Target, a cupin domain-containing protein from Aneurinibacillus: MQVVKLKNLIEEKQIARAKVLSFDKGDIVNLQVKTGEKIARHQTPCDAVVTVVSGEVLFSAGEEAVRLTPGMLIHLKPHEDHELLAIEDASLLVMKIGENRNCGHHG

Starting minibinder: GPYSSEEILIRQGKEIAEEHGFEAVIEKELKFFPKLGRWGWVYILKVRVPGSKAIVSLIVKPDRQYLKANKDSPDSEKVFRVLYSLFFI

Backbone model:
Amino acid sequence: MQVVKLKNLIEEKQIARAKVLSFDKGDIVNLQVKTGEKIARHQTPCDAVVTVVSGEVLFSAGEEAVRLTPGMLIHLKPHEDHELLAIEDASLLVMKIGENRNCGHHG
Amino acid sequence: GPYSSEEILIRQGKEIAEEHGFEAVIEKELKFFPKLGRWGWVYILKVRVPGSKAIVSLIVKPDRQYLKANKDSPDSEKVFRVLYSLFFI
């Protein structure tokens, strides 16, 4: 059993990432983003699930946009373009699903 | 804050690349983006395994970011794994 307590990473940073769990079939990254900061549209070769721990983001994928708040999850298919904008200071979990090292390959 | 989201990403990319023992250099170019109706920076992080001819570039624009390599090799694959695992959701 692995237990992780998330930390506030954006007291002095505008955007922060920490890999908080890693195992054979996945990685979990804590992404923290201050209000008004963004991550421009991009894609990955892996299935991913994104959930909001605190705050709010505008999450866009393909031609759709959703306001993500705590209690919501979104699934991203491989190669699905996405971007986000923090509406409030946000902490997200990004769960990359599949063979952990294979998510680093380009198509 | 003092840096744009794009500049933050490219700087964090350089730090992680160097932490993994790669060579990394940031370049930037000011370009007009017709879709956005404004000028903006294009940031390029060029990353390689020391001594390798393979270069993986992280390109960060105001509206898109992506990776590309000048050649496919085991070295470029190592760099892709590091950058993909940490930067792309």
């Amino acid at each position: 059993m692995q237990v992780v307590k998330l930390k506030n990473l954006i007291e002095e940073k505008q955007i922060a990432r920490a890999k908080v769990l890693s195992f054979d079939k996945g990685d979990i990254v804590n992404l923290q983003v201050k209000t008004g900061e963004k991550i421009a549209r991009h894609q990955t070769p892996c299935d991913a699930v994104v959930t909001v721990v605190s705050g709010e983001v505008l999450f866009s994928a393909g031609e759709e946009a959703v306001r993500l708040t705590p209690g919501m999850l979104i699934h991203l298919k491989p190669h699905e373009d996405h971007e986000l904008l923090a509406i409030e200071d946000a902490s997200l979990l990004v769960m990359k699903i599949g063979e952990n090292r294979n998510c680093g390959h380009h198509g | 804050g003092p840096y744009s989201s794009e500049e933050i990403l490219i700087r964090q990319g350089k730090e992680i690349a160097e932490e993994h023992g790669f060579e990394a250099v940031i370049e930037k170019e000011l370009k007009f983006f017709p879709k956005l109706g404004r000028w903006g920076w294009v940031y390029i992080l060029k990353v390689r395994v020391p001594g390798s001819k393979a270069i993986v570039s992280l390109i960060v624009k105001p509206d898109r970011q992506y990776l590309k390599a000048n050649k496919d090799s085991p070295d470029s694959e190592k760099v892709f794994r590091v950058l993909y695992s940490l930067f792309f959701i």

All structures and binding outcomes here are computed predictions, with no measurements behind them.

## Variant 1: positions 4, 80 and 81

Editing the starting binder with S4->T, F80->Y and R81->L greatly reduces predicted binding. In the parent, R81 on helix 2 lies against target G104 and hydrogen-bonds to target H105, while S4 and F80 only graze the target. Leucine cannot make that bond, but the variant cannot be placed reliably, and no single edit can be blamed.

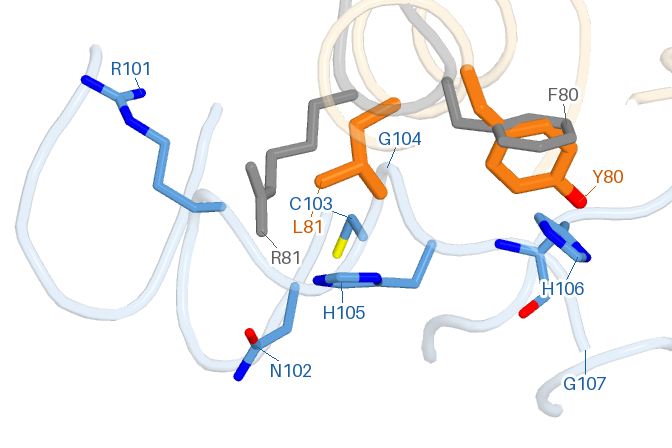
R81->L and F80->Y are overlaid on the parent's pose near target G104 and H105, with old side chains gray, new ones orange and target residues blue. Dashes in these pictures mark polar contacts in a single prediction; the text counts only contacts that most of the models share.

## Variant 2: positions 38, 81 and 89

With R38->I, R81->Q and I89->F, predicted binding is essentially unchanged, and the parent stays. Binder position 38 makes no lasting target contact, and Q81 loses the bond to target H105. F89 fills the pocket lined by target L31, H82 and V94 and also reaches V50, F59 and L76. The pocket appears to accept a larger hydrophobic group, though gains and losses may cancel.

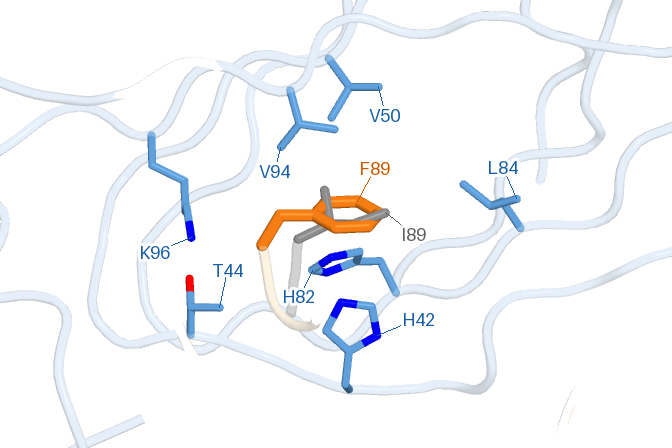
I89->F is shown among target H42, V50, H82 and V94.

## Variant 3: position 89

I89->K is predicted to destabilize the complex severely. The parent's terminal isoleucine sits in that largely hydrophobic pocket, its backbone hydrogen-bonded to target H42, T44 and H82. No dependable binding mode emerges for lysine, probably because burying its charge is costly.

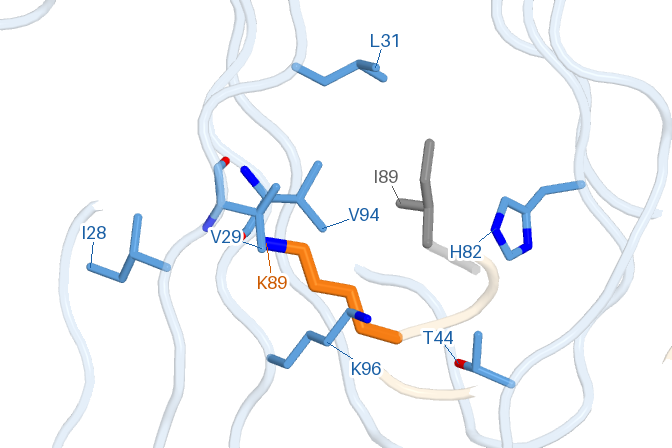
I89->K is overlaid on the parent's pose beside target L31, H82 and V94.

## Variant 4: position 88

The F88->E variant underperforms in silico by a wide margin. Binder F88 rests against target H42 and bonds through its backbone to target K96. Glutamate could in principle keep the backbone bond, so the variant's uncertain placement suggests that losing the ring, or adding charge beside the pocket, is the problem.

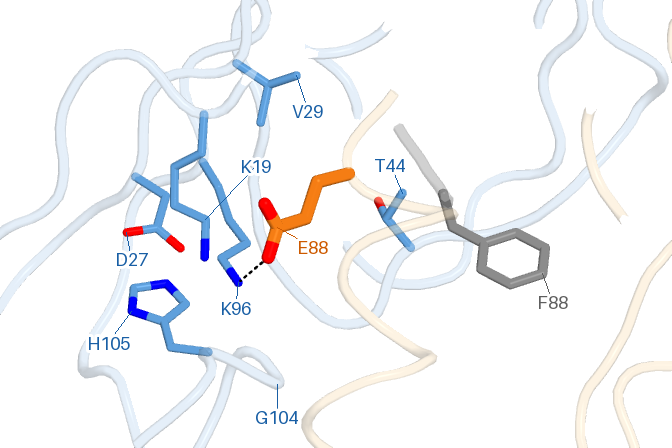
F88->E is shown with target K19, D27, T44 and K96.

## Variant 5: position 13

G13->A is predicted to boost binding strongly, and this variant becomes the parent. Neither residue keeps contact with the target, and binder I89 loses its backbone bond to target T44, so contacts do not explain the gain. Alanine favors helices much more than glycine does and may steady helix 1.

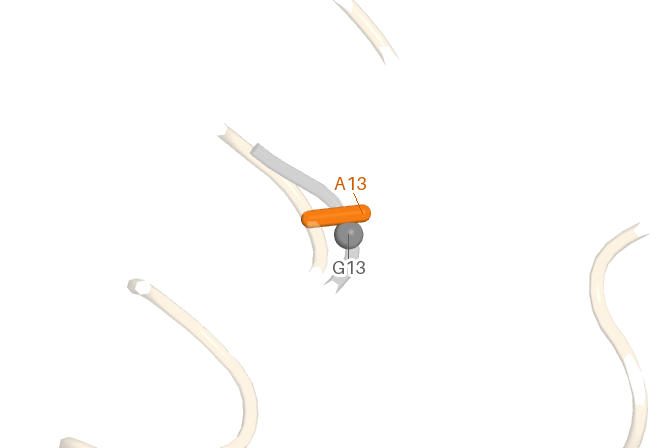
G13->A is shown with no target residue close enough to draw.

## Variant 6: position 12

Predicted binding is reduced by Q12->E, so the parent is retained. On helix 1, Q12 hydrogen-bonds to target R17 and the backbone of target I15, whereas E12 only brushes target K13 and R17. Glutamate lacks the amide's hydrogen-bond donor and forms no steady salt bridge here, which may explain the drop.

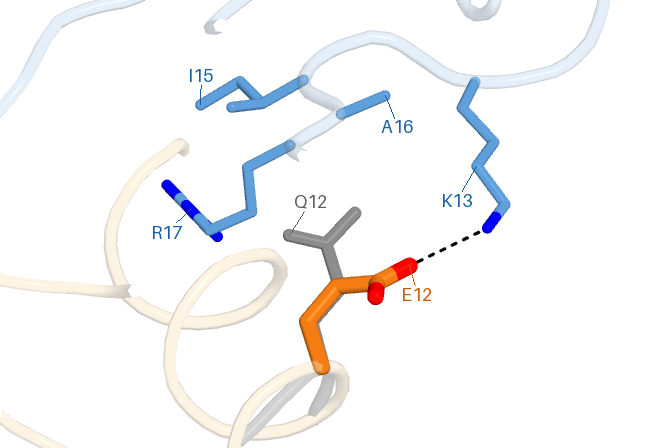
Q12->E is shown beside target K13, I15 and R17.

## Variant 7: positions 12, 60 and 65

Combining Q12->E, V60->I and Q65->M improves predicted binding, and all three edits carry forward. E12 still makes only glancing contact, and I60 has no steady target partner. M65 keeps glutamine's backbone pairing with target R41 and its contact with target H42.

Elsewhere, binder L9 now meets target I15 and I39, and binder L86 meets target K19, while some polar links disappear, including the salt bridge from binder E6 to target K38. Since Q12->E alone was unfavorable, the gain probably involves I60, M65 or both, perhaps through altered packing.

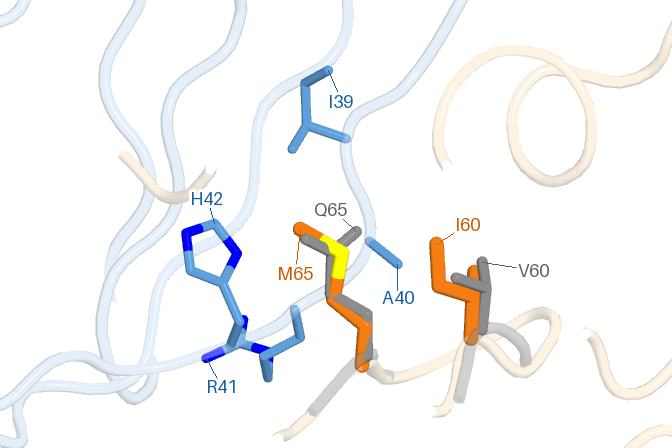
Q65->M and V60->I are shown with target I39, A40, R41 and H42.

## Variant 8: position 70

N70->S leaves predicted binding about the same and is not kept. This binder loop position has no sustained target contact with either side chain. The salt bridge from binder E6 to target K38 returns without evident benefit.

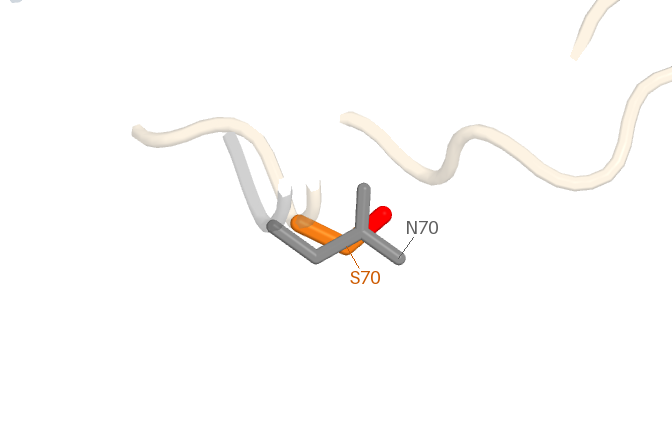
N70->S is shown with no target residue in drawing range.

## Variant 9: position 63

D63->Q is predicted to diminish binding sharply. Both residues only skim target A40 and R41, but binder R64 loses its packing against target R41, and binder I89 its contact with target F59. Aspartate may help shape the loop leading into strand 4, as the direct contacts do not account for so large a loss.

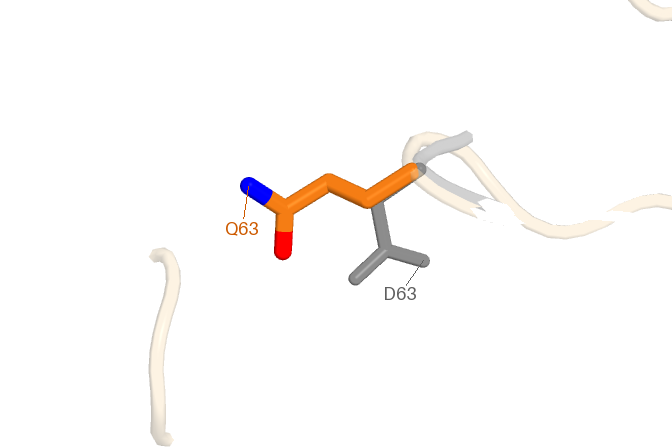
D63->Q is shown with no target residue near enough to include.

## Variant 10: positions 5, 8 and 86

Together, S5->M, I8->N and L86->K greatly reduce predicted binding. In the parent, S5 hydrogen-bonds to target E37 and K38, I8 covers target Q14 and I15, and L86 lies against target K19 and D27. The edits remove a hydroxyl and two hydrophobic side chains and could bring a positive charge near target K19. Any of these may matter, and the variant's pose is too uncertain to say which.

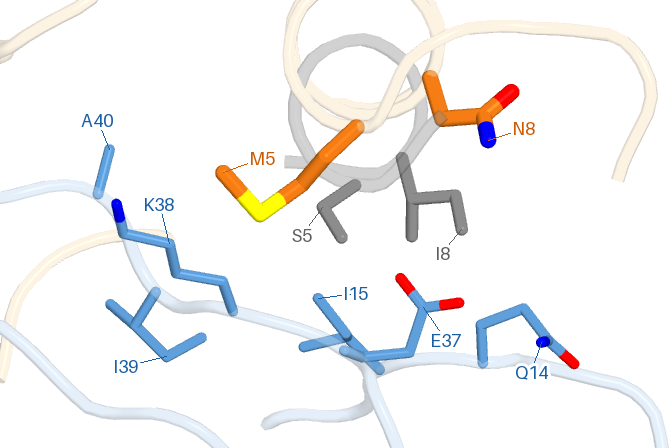
S5->M and I8->N are shown with target Q14, I15, E37 and K38.

## Variant 11: position 9

The L9->Q variant outperforms the parent in silico and replaces it. Leucine touches target I15 and I39; glutamine keeps the I15 contact and adds a hydrogen bond to target R17. Binder F80 also settles against target G104, while binder S5 lets go of target K38. A side chain with a nonpolar stem and a polar tip seems to suit this mixed surface.

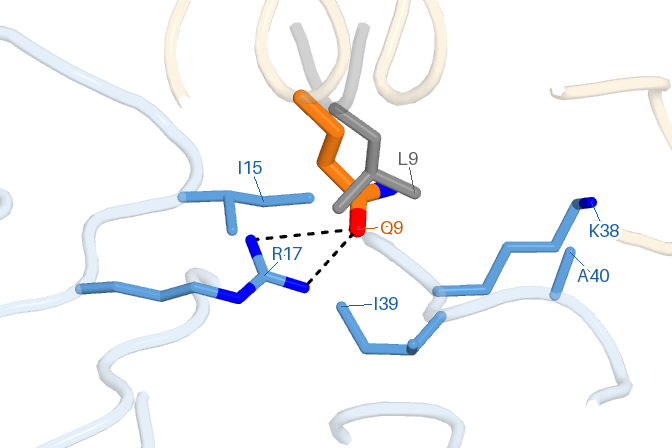
L9->Q is shown near target I15, R17 and I39.

## Variant 12: position 12

E12->I makes little difference to predicted binding and is dropped. In this parent, E12 lies along target A16 and R17, forming a salt bridge with R17 and a hydrogen bond to its backbone. Isoleucine trades these for contact with target I15, while binder Y3 and S5 regain bonds to target Q14 and K38, which may compensate.

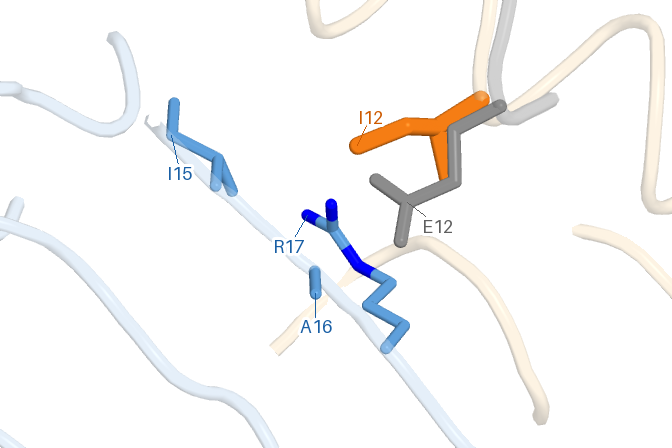
E12->I is shown beside target I15, A16 and R17.

## Variant 13: position 84

Y84->D is predicted to destabilize the complex markedly. The binder's tyrosine spans target T44, P45, C103 and G104, whereas aspartate keeps only the backbone bond to target K96. Binder F80, L86 and F88 lose packing too, suggesting that the ring helps seat this whole end of the binder.

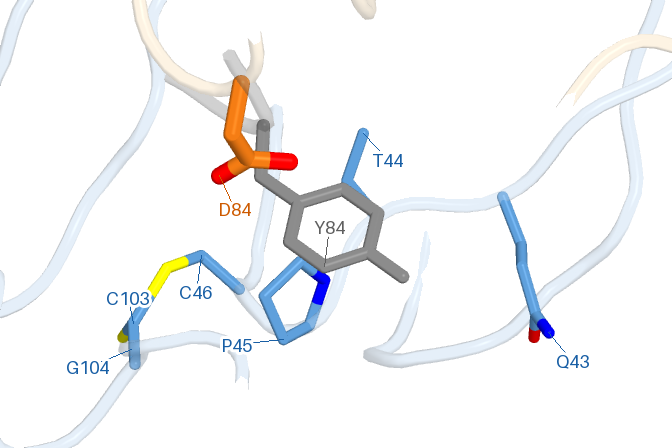
Y84->D is shown with target T44, P45, C103 and G104.

## Variant 14: positions 46, 79 and 81

Predicted binding holds level with K46->R, V79->I and R81->S, so the parent stays. Binder positions 46 and 79 make no steady target contact. S81 hydrogen-bonds to target H106 in place of arginine's bond to the target R101 backbone, so arginine itself seems dispensable.

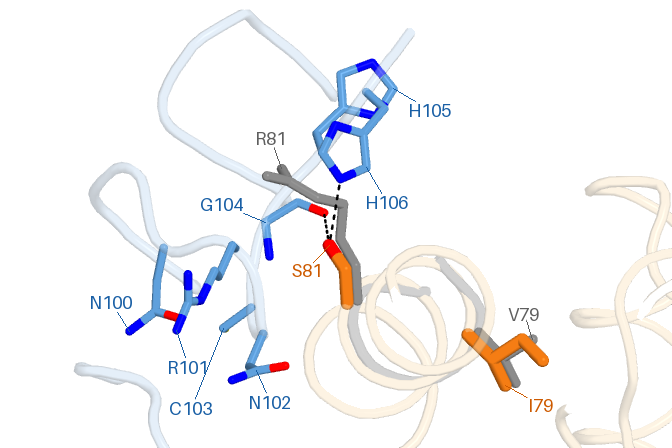
R81->S and V79->I are shown with the target stretch from N100 to H106.

## Variant 15: positions 9, 61 and 88

A variant carrying Q9->E, K61->R and F88->W underperforms in silico and is set aside. E9 forms a salt bridge with target R17, R61 remains peripheral, and W88 keeps phenylalanine's contacts while adding a bond to the target Q43 backbone. However, binder E12 loses its packing against target A16 and R17 and its bond to the R17 backbone. The two glutamates may compete for that arginine, but no edit is tested alone.

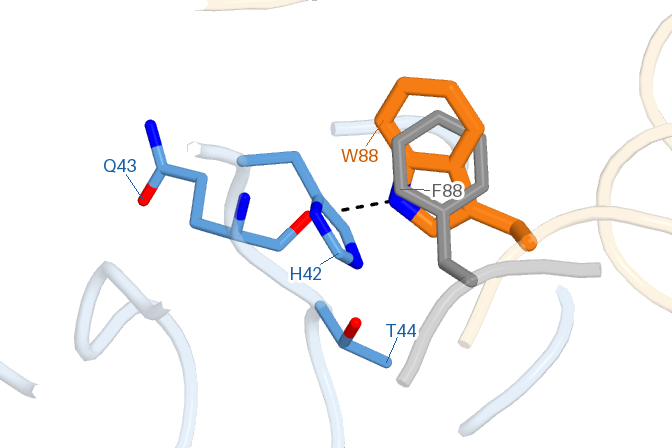
F88->W is shown beside target H42, Q43 and T44.

## Variant 16: position 12

After E12->D, predicted binding is effectively unchanged, and the edit is not adopted. The shorter aspartate forms salt bridges with target K13 and R17 but gives up glutamate's packing and its bond to the target backbone, apparently an even exchange.

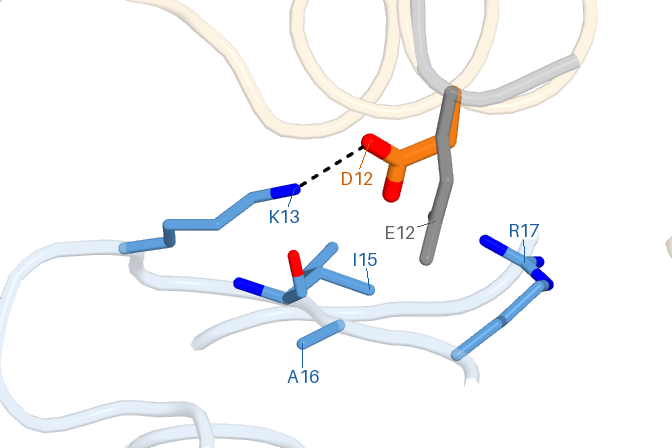
E12->D is shown with target K13, I15, A16 and R17.

## Final design and what the predictions favor

The best design is variant 11, which carries L9->Q, Q12->E, G13->A, V60->I and Q65->M and far outperforms the start in silico.

Final sequence: GPYSSEEIQIREAKEIAEEHGFEAVIEKELKFFPKLGRWGWVYILKVRVPGSKAIVSLIIKPDRMYLKANKDSPDSEKVFRVLYSLFFI

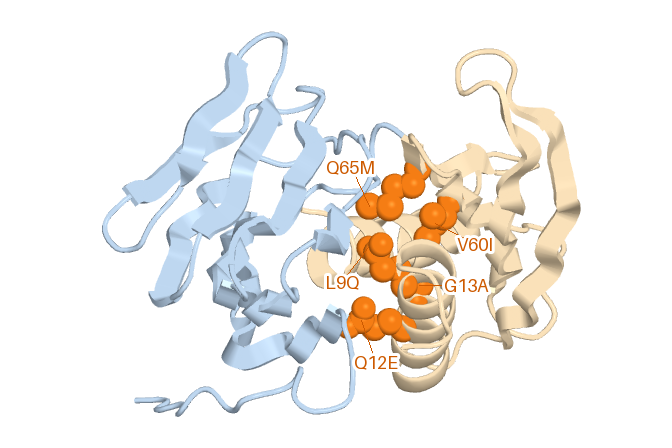
The final complex is shown with the target pale blue, the binder pale orange and side chains that differ from the start as orange spheres.

The predictions favor a hydrophobic anchor at the binder's C-terminus. Position 89 takes isoleucine, or apparently phenylalanine, in the pocket around target L31, H82 and V94. Aromatic F88 and Y84 cover target H42, T44 and P45, and both bond through their backbones to target K96.

On helix 1, the predictions prefer alanine to glycine at 13, and glutamine to leucine at 9, where it reaches target I15 and R17. With Q9 present, position 12 accepts glutamate, aspartate or isoleucine. On strand 4, position 65 pairs its backbone with target R41, and methionine there is favored as part of a set with I60 and E12. Position 81 seems to tolerate smaller polar residues.

The clearest things to avoid, by these predictions, are charged replacements at binder positions 84, 88 and 89, and glutamine in place of D63. S5, I8 and L86 are also worth keeping, although the evidence covers them only as a group.